# Side-chain preferences of a minibinder against an anti-sigma factor antagonist

The target is an anti-sigma factor antagonist from Bacillales, possibly a single domain of the full protein. Its binding site is largely helical, with a hydrophobic surface bordered by polar residues and loops.

Target sequence: MADINQIDDIVVVTLAGELDNLQANRIRSTISSSIFTGKVRGIIWDLSRLGFMDSAGIGLILGRMRDLAPYNGETFIINPSPTMEKIFNFSGLGSNIRHGSVESVIGEIGGVLYEK

Starting minibinder, 92 residues: MTREEARRFVKNDSEEVLEDYVEYAETPAAKRKLEKANGGKDLDDPENRKEVLIEFLTLALRLFYEERGEDVSDEEIRELAEEIVEEYLENQ

Predicted complex (target, then binder):
């Protein structure tokens, strides 16, 4: 299950349960369309309720980071599993990982993105 | 699913994720972040790129096995990652 919510220049993607290929394709298309407007400043991936993610889910996130790169957009990850956190740290996202209450953390990230 | 079939499935899935990682890593902004995350390694050096891909895939394979409840040694995961990355680079 996935929920995509755009607030101003920030896209919040909430993943829950297991991510199947149909959901991954829909998420990819929706987020890419938003990125290509040139107005997305950041993407927040809320992984708090994600029970399972394999290479398809990793590819989904990495592909959107690639799409954001020409626009200097930032990627943030909320509550990744320990192994997912290692992957994201290795991918250069270490300072953009957050743990805690989702509402509080999203507010904190919004402050960071608009400070720039 | 036999163990051999599981390894083939994992290998095919891993090549897909490697492609995504390589495409991300080739952007200038990502390249700088990756170099910082990897001790300042120069990613224009093919040996450093290979090492980074192996480390990334080792982590991804660990995630794959953990989520399936498979008890695979760190050494076996690393060896599989090396095999997959070397085959991937030879086929480019």
């Amino acid at each position: 299950m996935a929920d995509i919510n755009q607030i101003d220049d920030i896209v919040v993607v909430t993943l829950a349960g297991e991510l199947d290929n149909l959901q991954a394709n829909r998420i990819r298309s929706t987020i890419s369309s938003s990125i290509f407007t040139g107005k997305v400043r950041g993407i927040i991936w809320d992984l708090s309720r994600l029970g399972f993610m394999d290479s398809a889910g990793i590819g989904l996130i990495l592909g959107r980071m690639r799409d954001l790169a020409p626009y200097n957009g930032e990627t943030f990850i909320i509550n990744p599993s320990p192994t997912m956190e290692k992957i994201f740290n290795f991918s250069g996202l270490g300072s953009n990982i957050r743990h805690g209450s989702v509402e509080s953390v999203i507010g904190e990230i919004g402050g960071v993105l608009y400070e720039k | 699913m036999t163990r051999e079939e599981a390894r083939r499935f994992v290998k095919n899935d891993s090549e897909e994720v490697l492609e995504d990682y390589v495409e991300y890593a080739e952007t200038p902004a990502a390249k700088r972040k990756l170099e910082k995350a990897n001790g300042g390694k120069d990613l224009d050096d093919p040996e450093n790129r290979k090492e980074v891909l192996i480390e990334f895939l080792t982590l991804a394979l660990r995630l794959f096995y953990e989520e399936r409840g498979e008890d695979v040694s760190d050494e076996e995961i690393r060896e599989l990652a090396e095999e997959i990355v070397e085959e991937y680079l030879e086929n480019q």

Target residues Ile58, Leu62, Met65, Ile87 and Phe90 supply much of the hydrophobic surface, with Asp54, Ser55, Arg66 and Thr83 among the polar groups around it. The binder meets this site mainly with its first three helices. Every structure and outcome described here comes from computation, and no affinity has been measured. Each mutant is built on, and compared with, the best design so far, called the baseline. Substitutions are always in the binder.

## 1. Glu67Ser

Glu67, in helix 3, lies against target Phe52 and Met53 and hydrogen-bonds to the Met53 backbone. Replacing it with serine is expected to enhance affinity, and the mutant becomes the baseline. Ser67 keeps only the Phe52 contact, so added contacts do not explain the gain. A small, neutral side chain may be easier to accommodate beside a target loop that also carries the acidic Asp54.

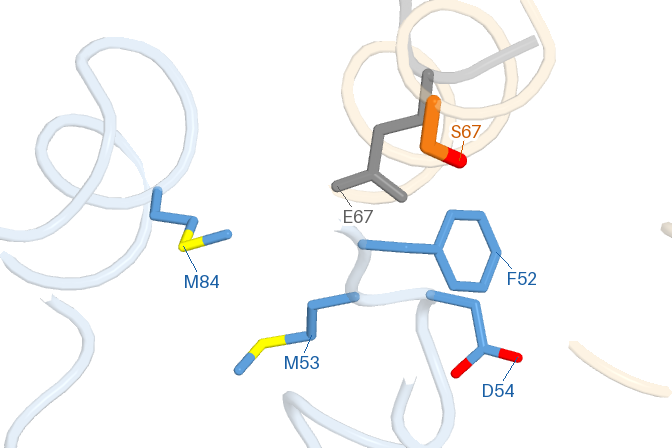
Glu67Ser beside target Phe52, Met53, Asp54 and Met84, with the old side chain gray, the new one orange and target residues blue. Here and below, any dashes link polar atoms that lie close in one sampled model; the description keeps to bonds found in a majority of the models.

## 2. Asp13Lys, Asp20Leu, Leu59Met and Glu66Asp

In helix 1, Asp13 hydrogen-bonds to target Ser55 and Asp20 rests on target Gly59. In helix 3, Leu59 contacts target Lys86, Ile87 and Phe90, while Glu66 hydrogen-bonds to target Thr83. The mutant scores far below the baseline and is discarded. It has no reliable modelled pose, and with four contact positions altered, the loss cannot be assigned to any one.

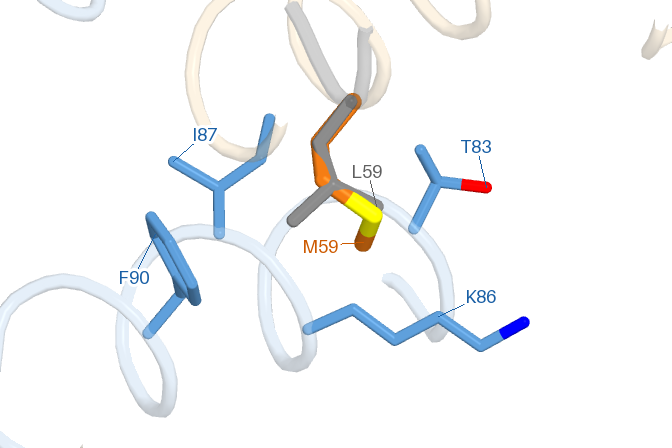
Leu59Met, laid onto the earlier design's pose, with target Thr83, Lys86, Ile87 and Phe90.

## 3. Asp13Asn

Asp13 hydrogen-bonds to target Ser55 but sits close to the like charge of target Asp54. Asparagine here is predicted to weaken binding greatly, so aspartate stays. No dependable pose emerges, although the substitution preserves size and should relieve repulsion. The position appears to favor a short carboxylate, for reasons the contacts do not fully explain.

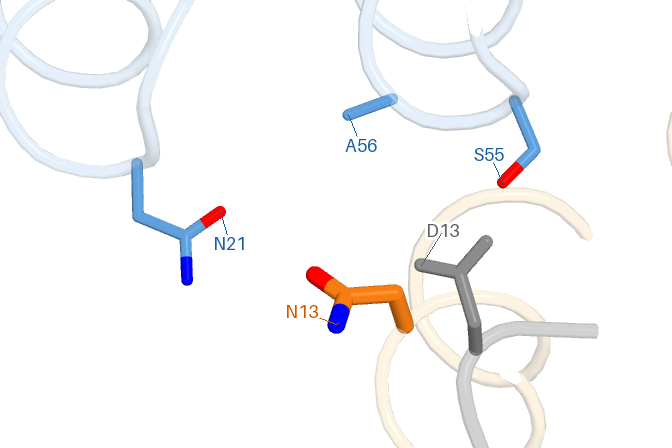
Asp13Asn with target Asn21, Ser55 and Ala56.

## 4. Tyr21Phe and Phe64Lys

Tyr21 of helix 1 packs against target Leu62, and Phe64 of helix 3 only grazes target Asp54. Together the substitutions are predicted to strengthen binding, and both are carried forward.

Phe21 retains the Leu62 contact, and Lys64 forms a salt bridge with Asp54. Elsewhere, binder Lys33 gains contact with target Gly92, Asp13 loses its hydrogen bond, and Glu23 trades a salt bridge with target Arg66 for a backbone hydrogen bond. Removing a hydroxyl near a leucine could help, as could placing a polar residue beside an aspartate, but the two effects are not separated.

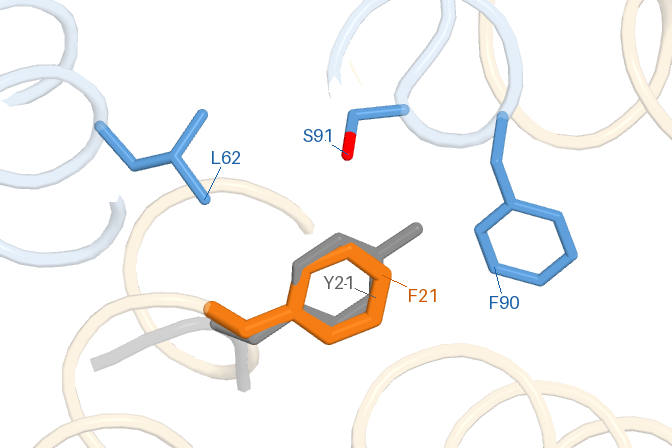
Tyr21Phe with target Leu62, Phe90 and Ser91.

## 5. Leu34Glu and Leu59Phe

Leu34, in helix 2, touches target Ser91, while Leu59 lies on target Ile87 and Phe90. This pair is expected to reduce affinity sharply and is not kept. The mutant cannot be placed confidently on the target. A partly buried charge at position 34 or an oversized ring at position 59 could be responsible.

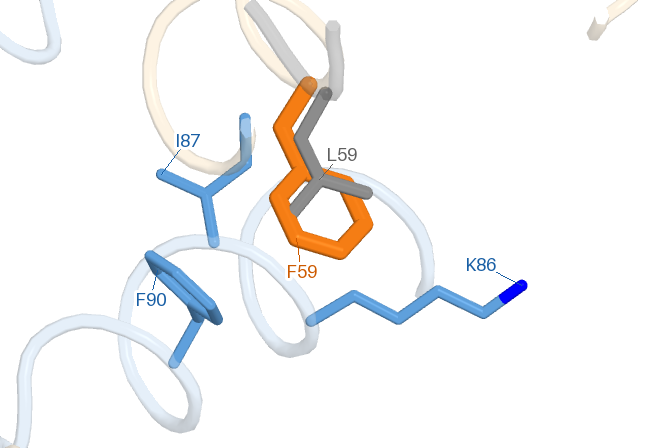
Leu59Phe, superimposed on the earlier design's pose, with target Lys86, Ile87 and Phe90.

## 6. Tyr24Arg

Tyr24, in helix 1, covers target Leu62, Met65 and Ser91 and hydrogen-bonds to the Ser91 backbone. With arginine in its place, the design scores far below the baseline, and tyrosine is retained. The pose becomes uncertain, probably because a flexible, charged side chain is a poor substitute for an aromatic ring on this hydrophobic patch.

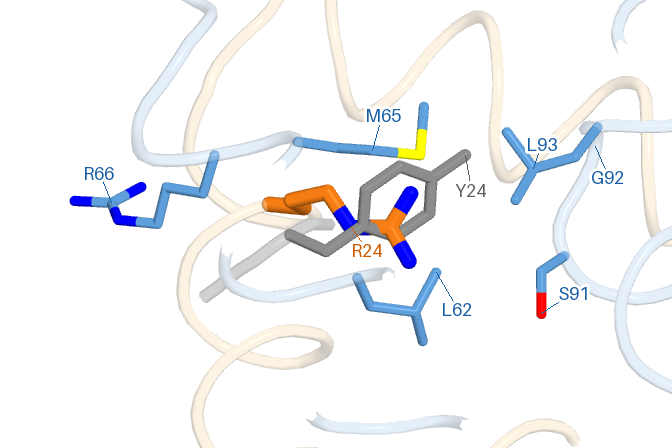
Tyr24Arg, laid onto the earlier design's pose, with target Leu62, Met65, Arg66, Ser91, Gly92 and Leu93.

## 7. Leu34Ile and Arg62Glu

Leu34 contacts target Ser91, whereas Arg62 in helix 3 has no consistent partner on the target. The double mutant scores above the baseline and replaces it.

Ile34 still meets Ser91, and Glu62 lightly touches target Thr83 and Lys86. Binder Phe21 now reaches target Phe90, Asp13 recovers its hydrogen bond, and Lys64 loses its packing against target Asp54. The charge reversal may suit the nearby Lys86, or isoleucine may seat helix 2 better.

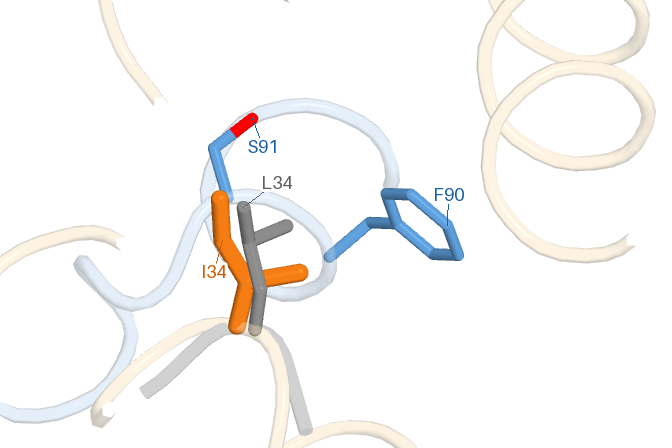
Leu34Ile with target Phe90 and Ser91.

## 8. Asn38His and Phe56Trp

Asn38, in the loop after helix 2, touches target Phe90. Phe56, in helix 3, packs against target Ile58, Leu62 and Phe90. The substitutions are predicted to weaken binding, leaving the baseline unchanged.

His38 hydrogen-bonds to the Phe90 backbone, and Trp56 to target Ser91, while its ring exchanges Leu62 for target Ile87. However, binder Val17 loses Ile58, and binder Phe21 and Val52 both lose Phe90. The larger side chains may push their neighbors off the target, costing more than the new hydrogen bonds provide.

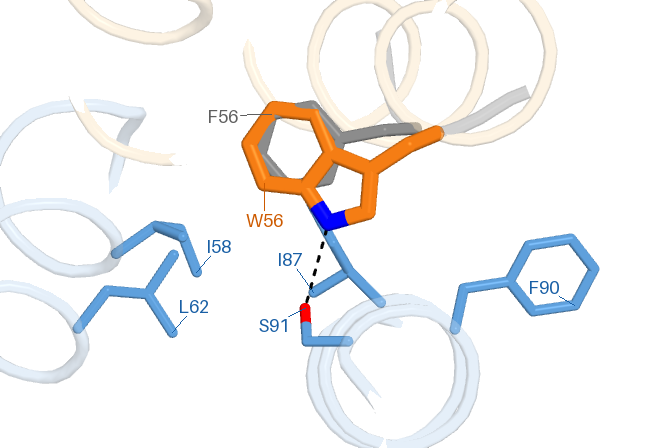
Phe56Trp with target Ile58, Leu62, Ile87, Phe90 and Ser91.

## 9. Phe21Val and Glu66Leu

Phe21 spans target Leu62 and Phe90, and Glu66 hydrogen-bonds to target Thr83. Changing both is expected to reduce affinity severely, and neither substitution is adopted. No trustworthy pose is obtained. Valine lacks the ring's reach and leucine's side chain cannot hydrogen-bond, so either could contribute.

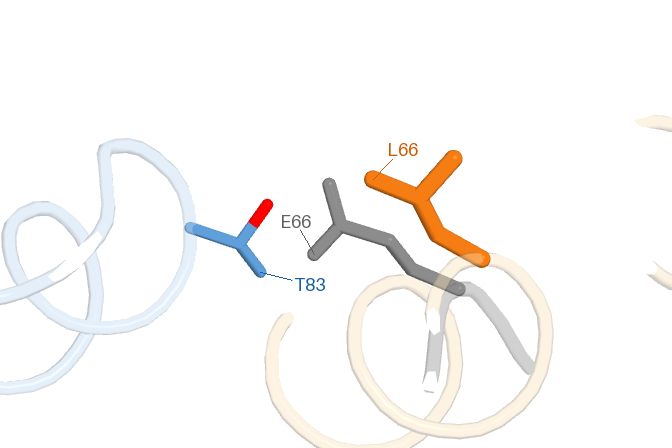
Glu66Leu, superimposed on the earlier design's pose, with target Thr83.

## 10. Asp13Glu, Phe21Leu, Glu23Asp and Leu59Val

Asp13 bonds to target Ser55, and Glu23 in helix 1 forms a salt bridge with target Arg66. Phe21 contacts target Leu62 and Phe90, and Leu59 contacts target Lys86, Ile87 and Phe90. The mutant scores far below the baseline and is set aside.

Asp23 and Val59 keep their partners, and binder Glu62 gains a salt bridge with Lys86. However, Glu13 loses the hydrogen bond while remaining near target Asp54, and Leu21 shifts to target Ser91. Binder Tyr24 also leaves Ser91, and Asn38 leaves Phe90. Individually conservative substitutions seem to add up to a looser fit.

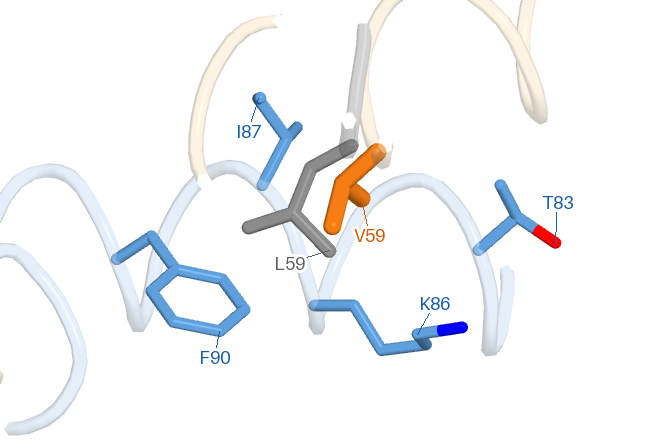
Leu59Val with target Thr83, Lys86, Ile87 and Phe90.

## 11. Phe21Tyr and Ile34Leu

Phe21 lies against target Leu62 and Phe90, and Ile34 against target Ser91. Restoring the starting residues is predicted to weaken binding greatly, so the baseline stands. Leu34 keeps Ser91, but Tyr21 touches only Leu62. This suggests that at least one of these positions contributed to the earlier gains, although the modest contact change hardly explains so large a drop.

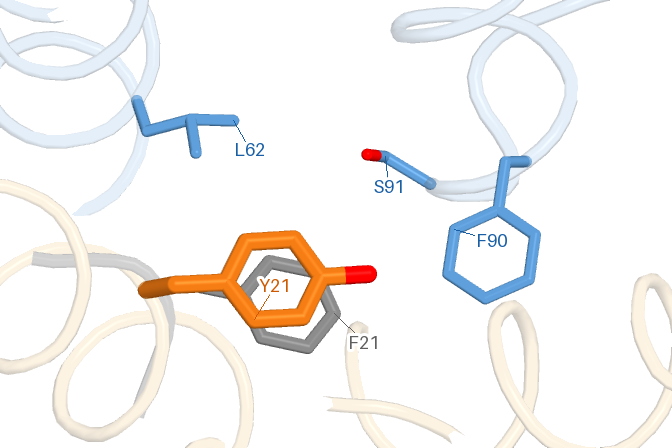
Phe21Tyr with target Leu62, Phe90 and Ser91.

## 12. Lys64Val and Glu66Pro

Lys64 forms a salt bridge with target Asp54, and Glu66 a hydrogen bond with target Thr83. The pair is expected to reduce affinity and is dropped. Val64 merely rests against Asp54, and Pro66 makes no stable contact. Binder Leu63 also loses target Met84, and Asp13 its hydrogen bond. Proline may distort helix 3 as well as removing a polar contact, though its effect is not isolated.

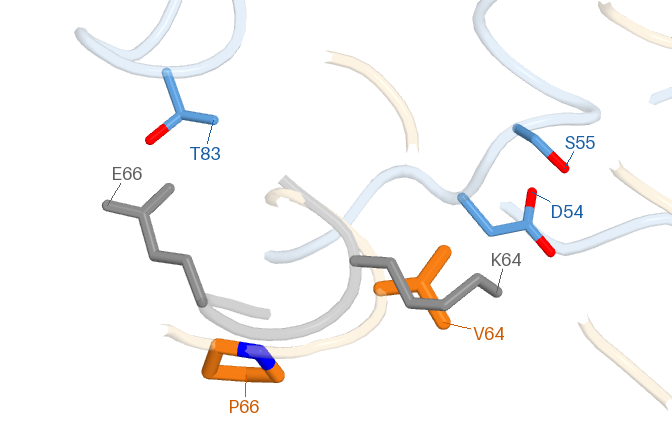
Lys64Val and Glu66Pro with target Asp54, Ser55 and Thr83.

## 13. Ile34Val and Asn38Gln

Ile34 touches target Ser91, and Asn38 touches target Phe90. The mutant scores about level with the baseline, which is retained. Val34 preserves its contact, and Gln38 keeps Phe90 while hydrogen-bonding to its backbone. This edge appears to tolerate small changes in length when the chemistry is conserved.

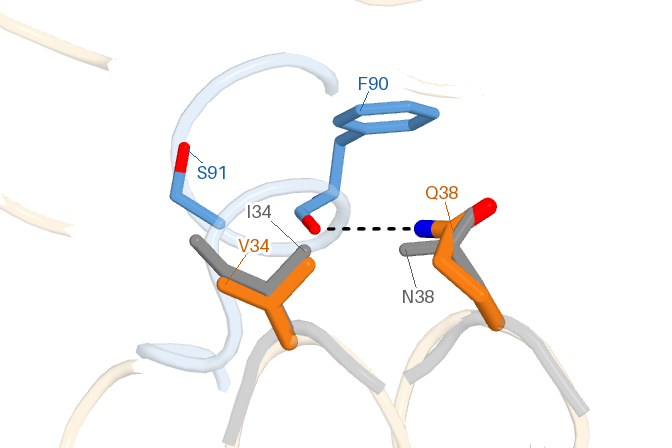
Ile34Val and Asn38Gln with target Phe90 and Ser91.

## 14. Ala37Lys and Gly39Pro

Ala37 in helix 2 just brushes target Asn89 and Phe90, and Gly39 in the following loop has no lasting target contact. Predicted affinity is essentially unchanged, and the substitutions are not carried forward. Lys37 makes the same faint contacts and Pro39 adds none, consistent with both lying at the periphery.

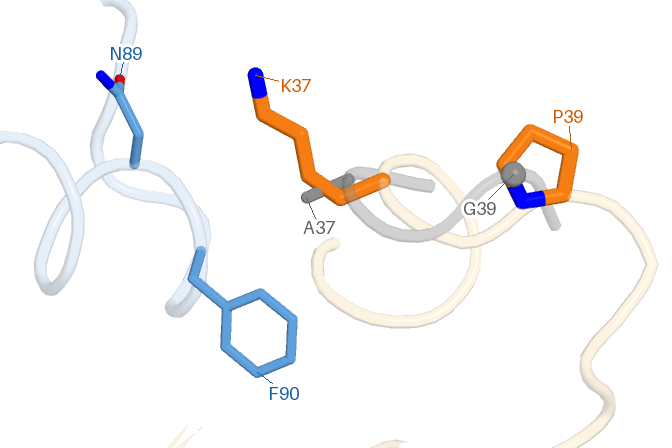
Ala37Lys and Gly39Pro with target Asn89 and Phe90.

## 15. Lys64Ser

Lys64 pairs with target Asp54 through a salt bridge. Serine is expected to leave affinity about the same, and lysine remains in the baseline. Ser64 only skims Asp54 and target Ser55, so the bridge seems dispensable, perhaps because water competes for both charges. By inference, proline is the likelier cause of the loss in mutant 12.

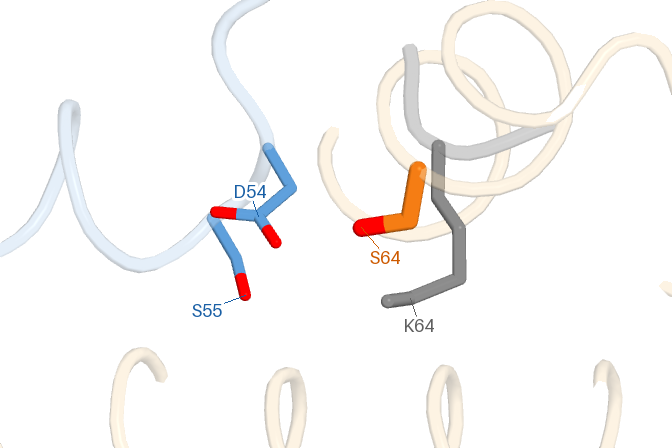
Lys64Ser with target Asp54 and Ser55.

## 16. Asp13His, Glu23Gln, Ala37Tyr and Glu55Phe

Asp13 bonds to target Ser55, and Glu23 pairs with target Arg66. Ala37 grazes target Asn89 and Phe90, and Glu55 in helix 3 lies on Phe90. A large weakening of binding is predicted, and the mutant is rejected.

His13 makes only faint contact with target Asn21 and Ser55, and Gln23 replaces the salt bridge with a backbone hydrogen bond. Tyr37 packs against Asn89 and Phe90, and Phe55 against Phe90. Losing Asp13 could suffice, given mutant 3, but the other substitutions may contribute.

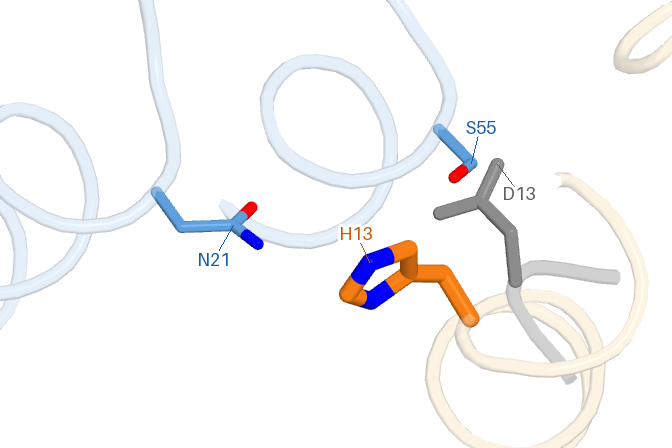
Asp13His with target Asn21 and Ser55.

## 17. Arg3Lys, Phe9Lys, Tyr24Phe and Lys33Arg

Arg3 and Phe9, in helix 1, make no persistent target contact. Tyr24 covers target Leu62, Met65 and Ser91, bonding to the Ser91 backbone, and Lys33 in helix 2 touches target Gly92. This combination is expected to enhance affinity and becomes the baseline.

Lys3 and Lys9 remain outside the interface. Phe24 keeps Leu62 and Met65 and exchanges Ser91 for target Leu93, while Arg33 adds hydrogen bonds to the Gly92 backbone and target Asn96. Binder Asp13 loses its hydrogen bond, and Phe21 its Leu62 contact. More hydrophobic packing at position 24 and arginine's extra hydrogen-bond donors are plausible causes, though neither is tested alone.

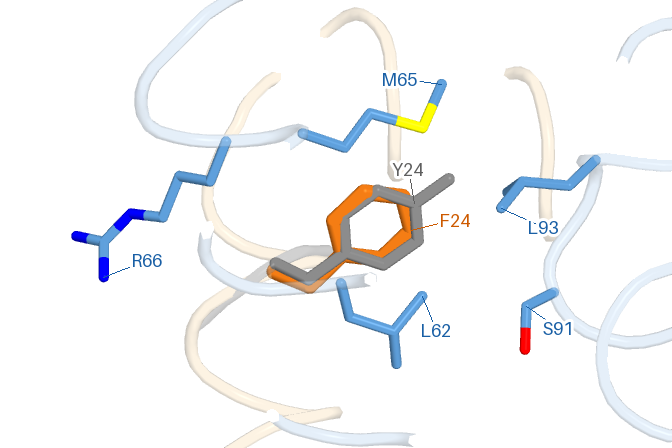
Tyr24Phe with target Leu62, Met65, Arg66, Ser91 and Leu93.

## 18. Arg33Tyr and Glu66Lys

Arg33 hydrogen-bonds to target Gly92 and Asn96, and Glu66 to target Thr83. The mutant scores far below the baseline and is not kept. Tyr33 touches Gly92 without either bond, and Lys66 finds no steady partner. Binder Phe56 gains target Leu62, but Phe24 loses target Leu93 and Asn38 loses a hydrogen bond to the target Phe90 backbone. Removing polar anchors at two edges probably loosens the complex.

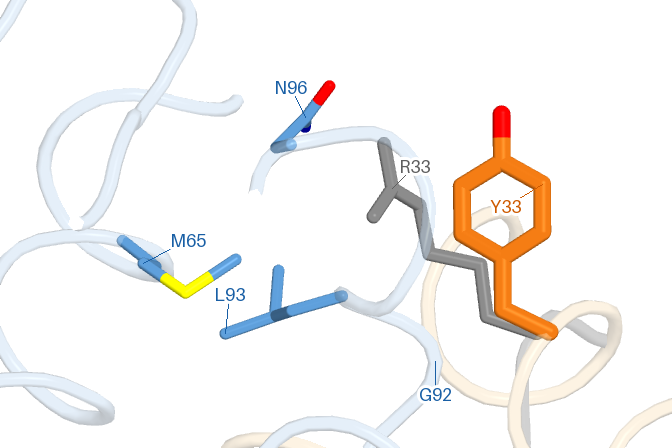
Arg33Tyr with target Met65, Gly92, Leu93 and Asn96.

## 19. Glu23Arg, Leu59Val, Ala60Asp and Leu63Val

Glu23 pairs with target Arg66. In helix 3, Leu59 contacts target Lys86, Ile87 and Phe90, Ala60 grazes target Ile58 and Ile87, and Leu63 nests among target Met53, Ile58, Thr83, Met84 and Ile87. These substitutions are predicted to weaken binding severely and are discarded.

Val59 keeps its partners, but Val63 reaches only Thr83. Asp60 brings a charge near the two isoleucines, and Arg23 meets Arg66 with a backbone hydrogen bond in place of the salt bridge. Binder Phe56 loses Ile58, and Lys64 and Glu66 lose their polar contacts. An underfilled pocket and misplaced charges are both likely contributors.

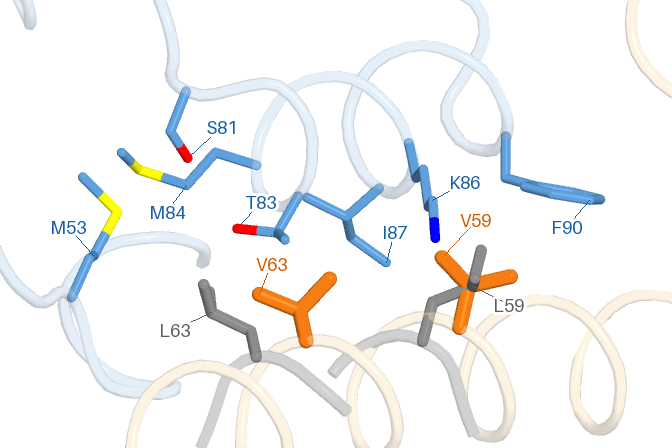
Leu63Val and Leu59Val with target Met53, Ser81, Thr83, Met84, Lys86, Ile87 and Phe90.

## The resulting design and what the target favors

The best design overall is mutant 17, which scores far above the starting minibinder and has a confidently predicted interface. It carries Arg3Lys, Phe9Lys, Tyr21Phe, Tyr24Phe, Lys33Arg, Leu34Ile, Arg62Glu, Phe64Lys and Glu67Ser.

Final sequence: MTKEEARRKVKNDSEEVLEDFVEFAETPAAKRRIEKANGGKDLDDPENRKEVLIEFLTLALELKYESRGEDVSDEEIRELAEEIVEEYLENQ

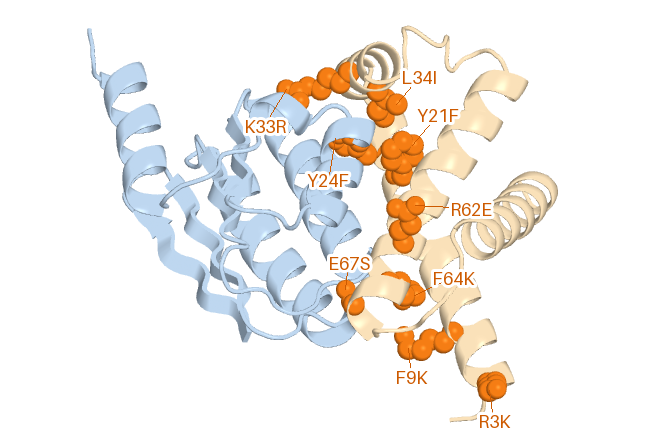
The final complex, with the target pale blue, the binder pale orange and side chains that differ from the start as orange spheres.

The predictions favor a hydrophobic center of closely matched size. Binder Phe56, Leu59 and Leu63 cover the target surface running from Met53 and Met84 across Ile58 and Ile87 to Phe90, supported by binder Val17 and Val52. Position 24 prefers an aromatic ring over target Leu62, Met65 and Leu93. Near target Ser91, the favored combination is phenylalanine at binder position 21 and a branched hydrophobic residue, isoleucine or valine, at 34.

Around this center, the predictions favor binder Asp13 near target Ser55, Arg33 toward target Gly92 and Asn96, and a small, neutral Ser67 beside the target's Phe52 loop. They also support keeping binder Glu23 opposite target Arg66 and Glu66 at target Thr83. Binder positions 37, 39 and 64 appear more permissive.

The changes to avoid, on these predictions, are replacing Asp13, putting arginine at position 24, resizing the central side chains of helix 3, and introducing charge or proline among them. Only the first two rest on single substitutions, so the others remain inferences from combined mutants.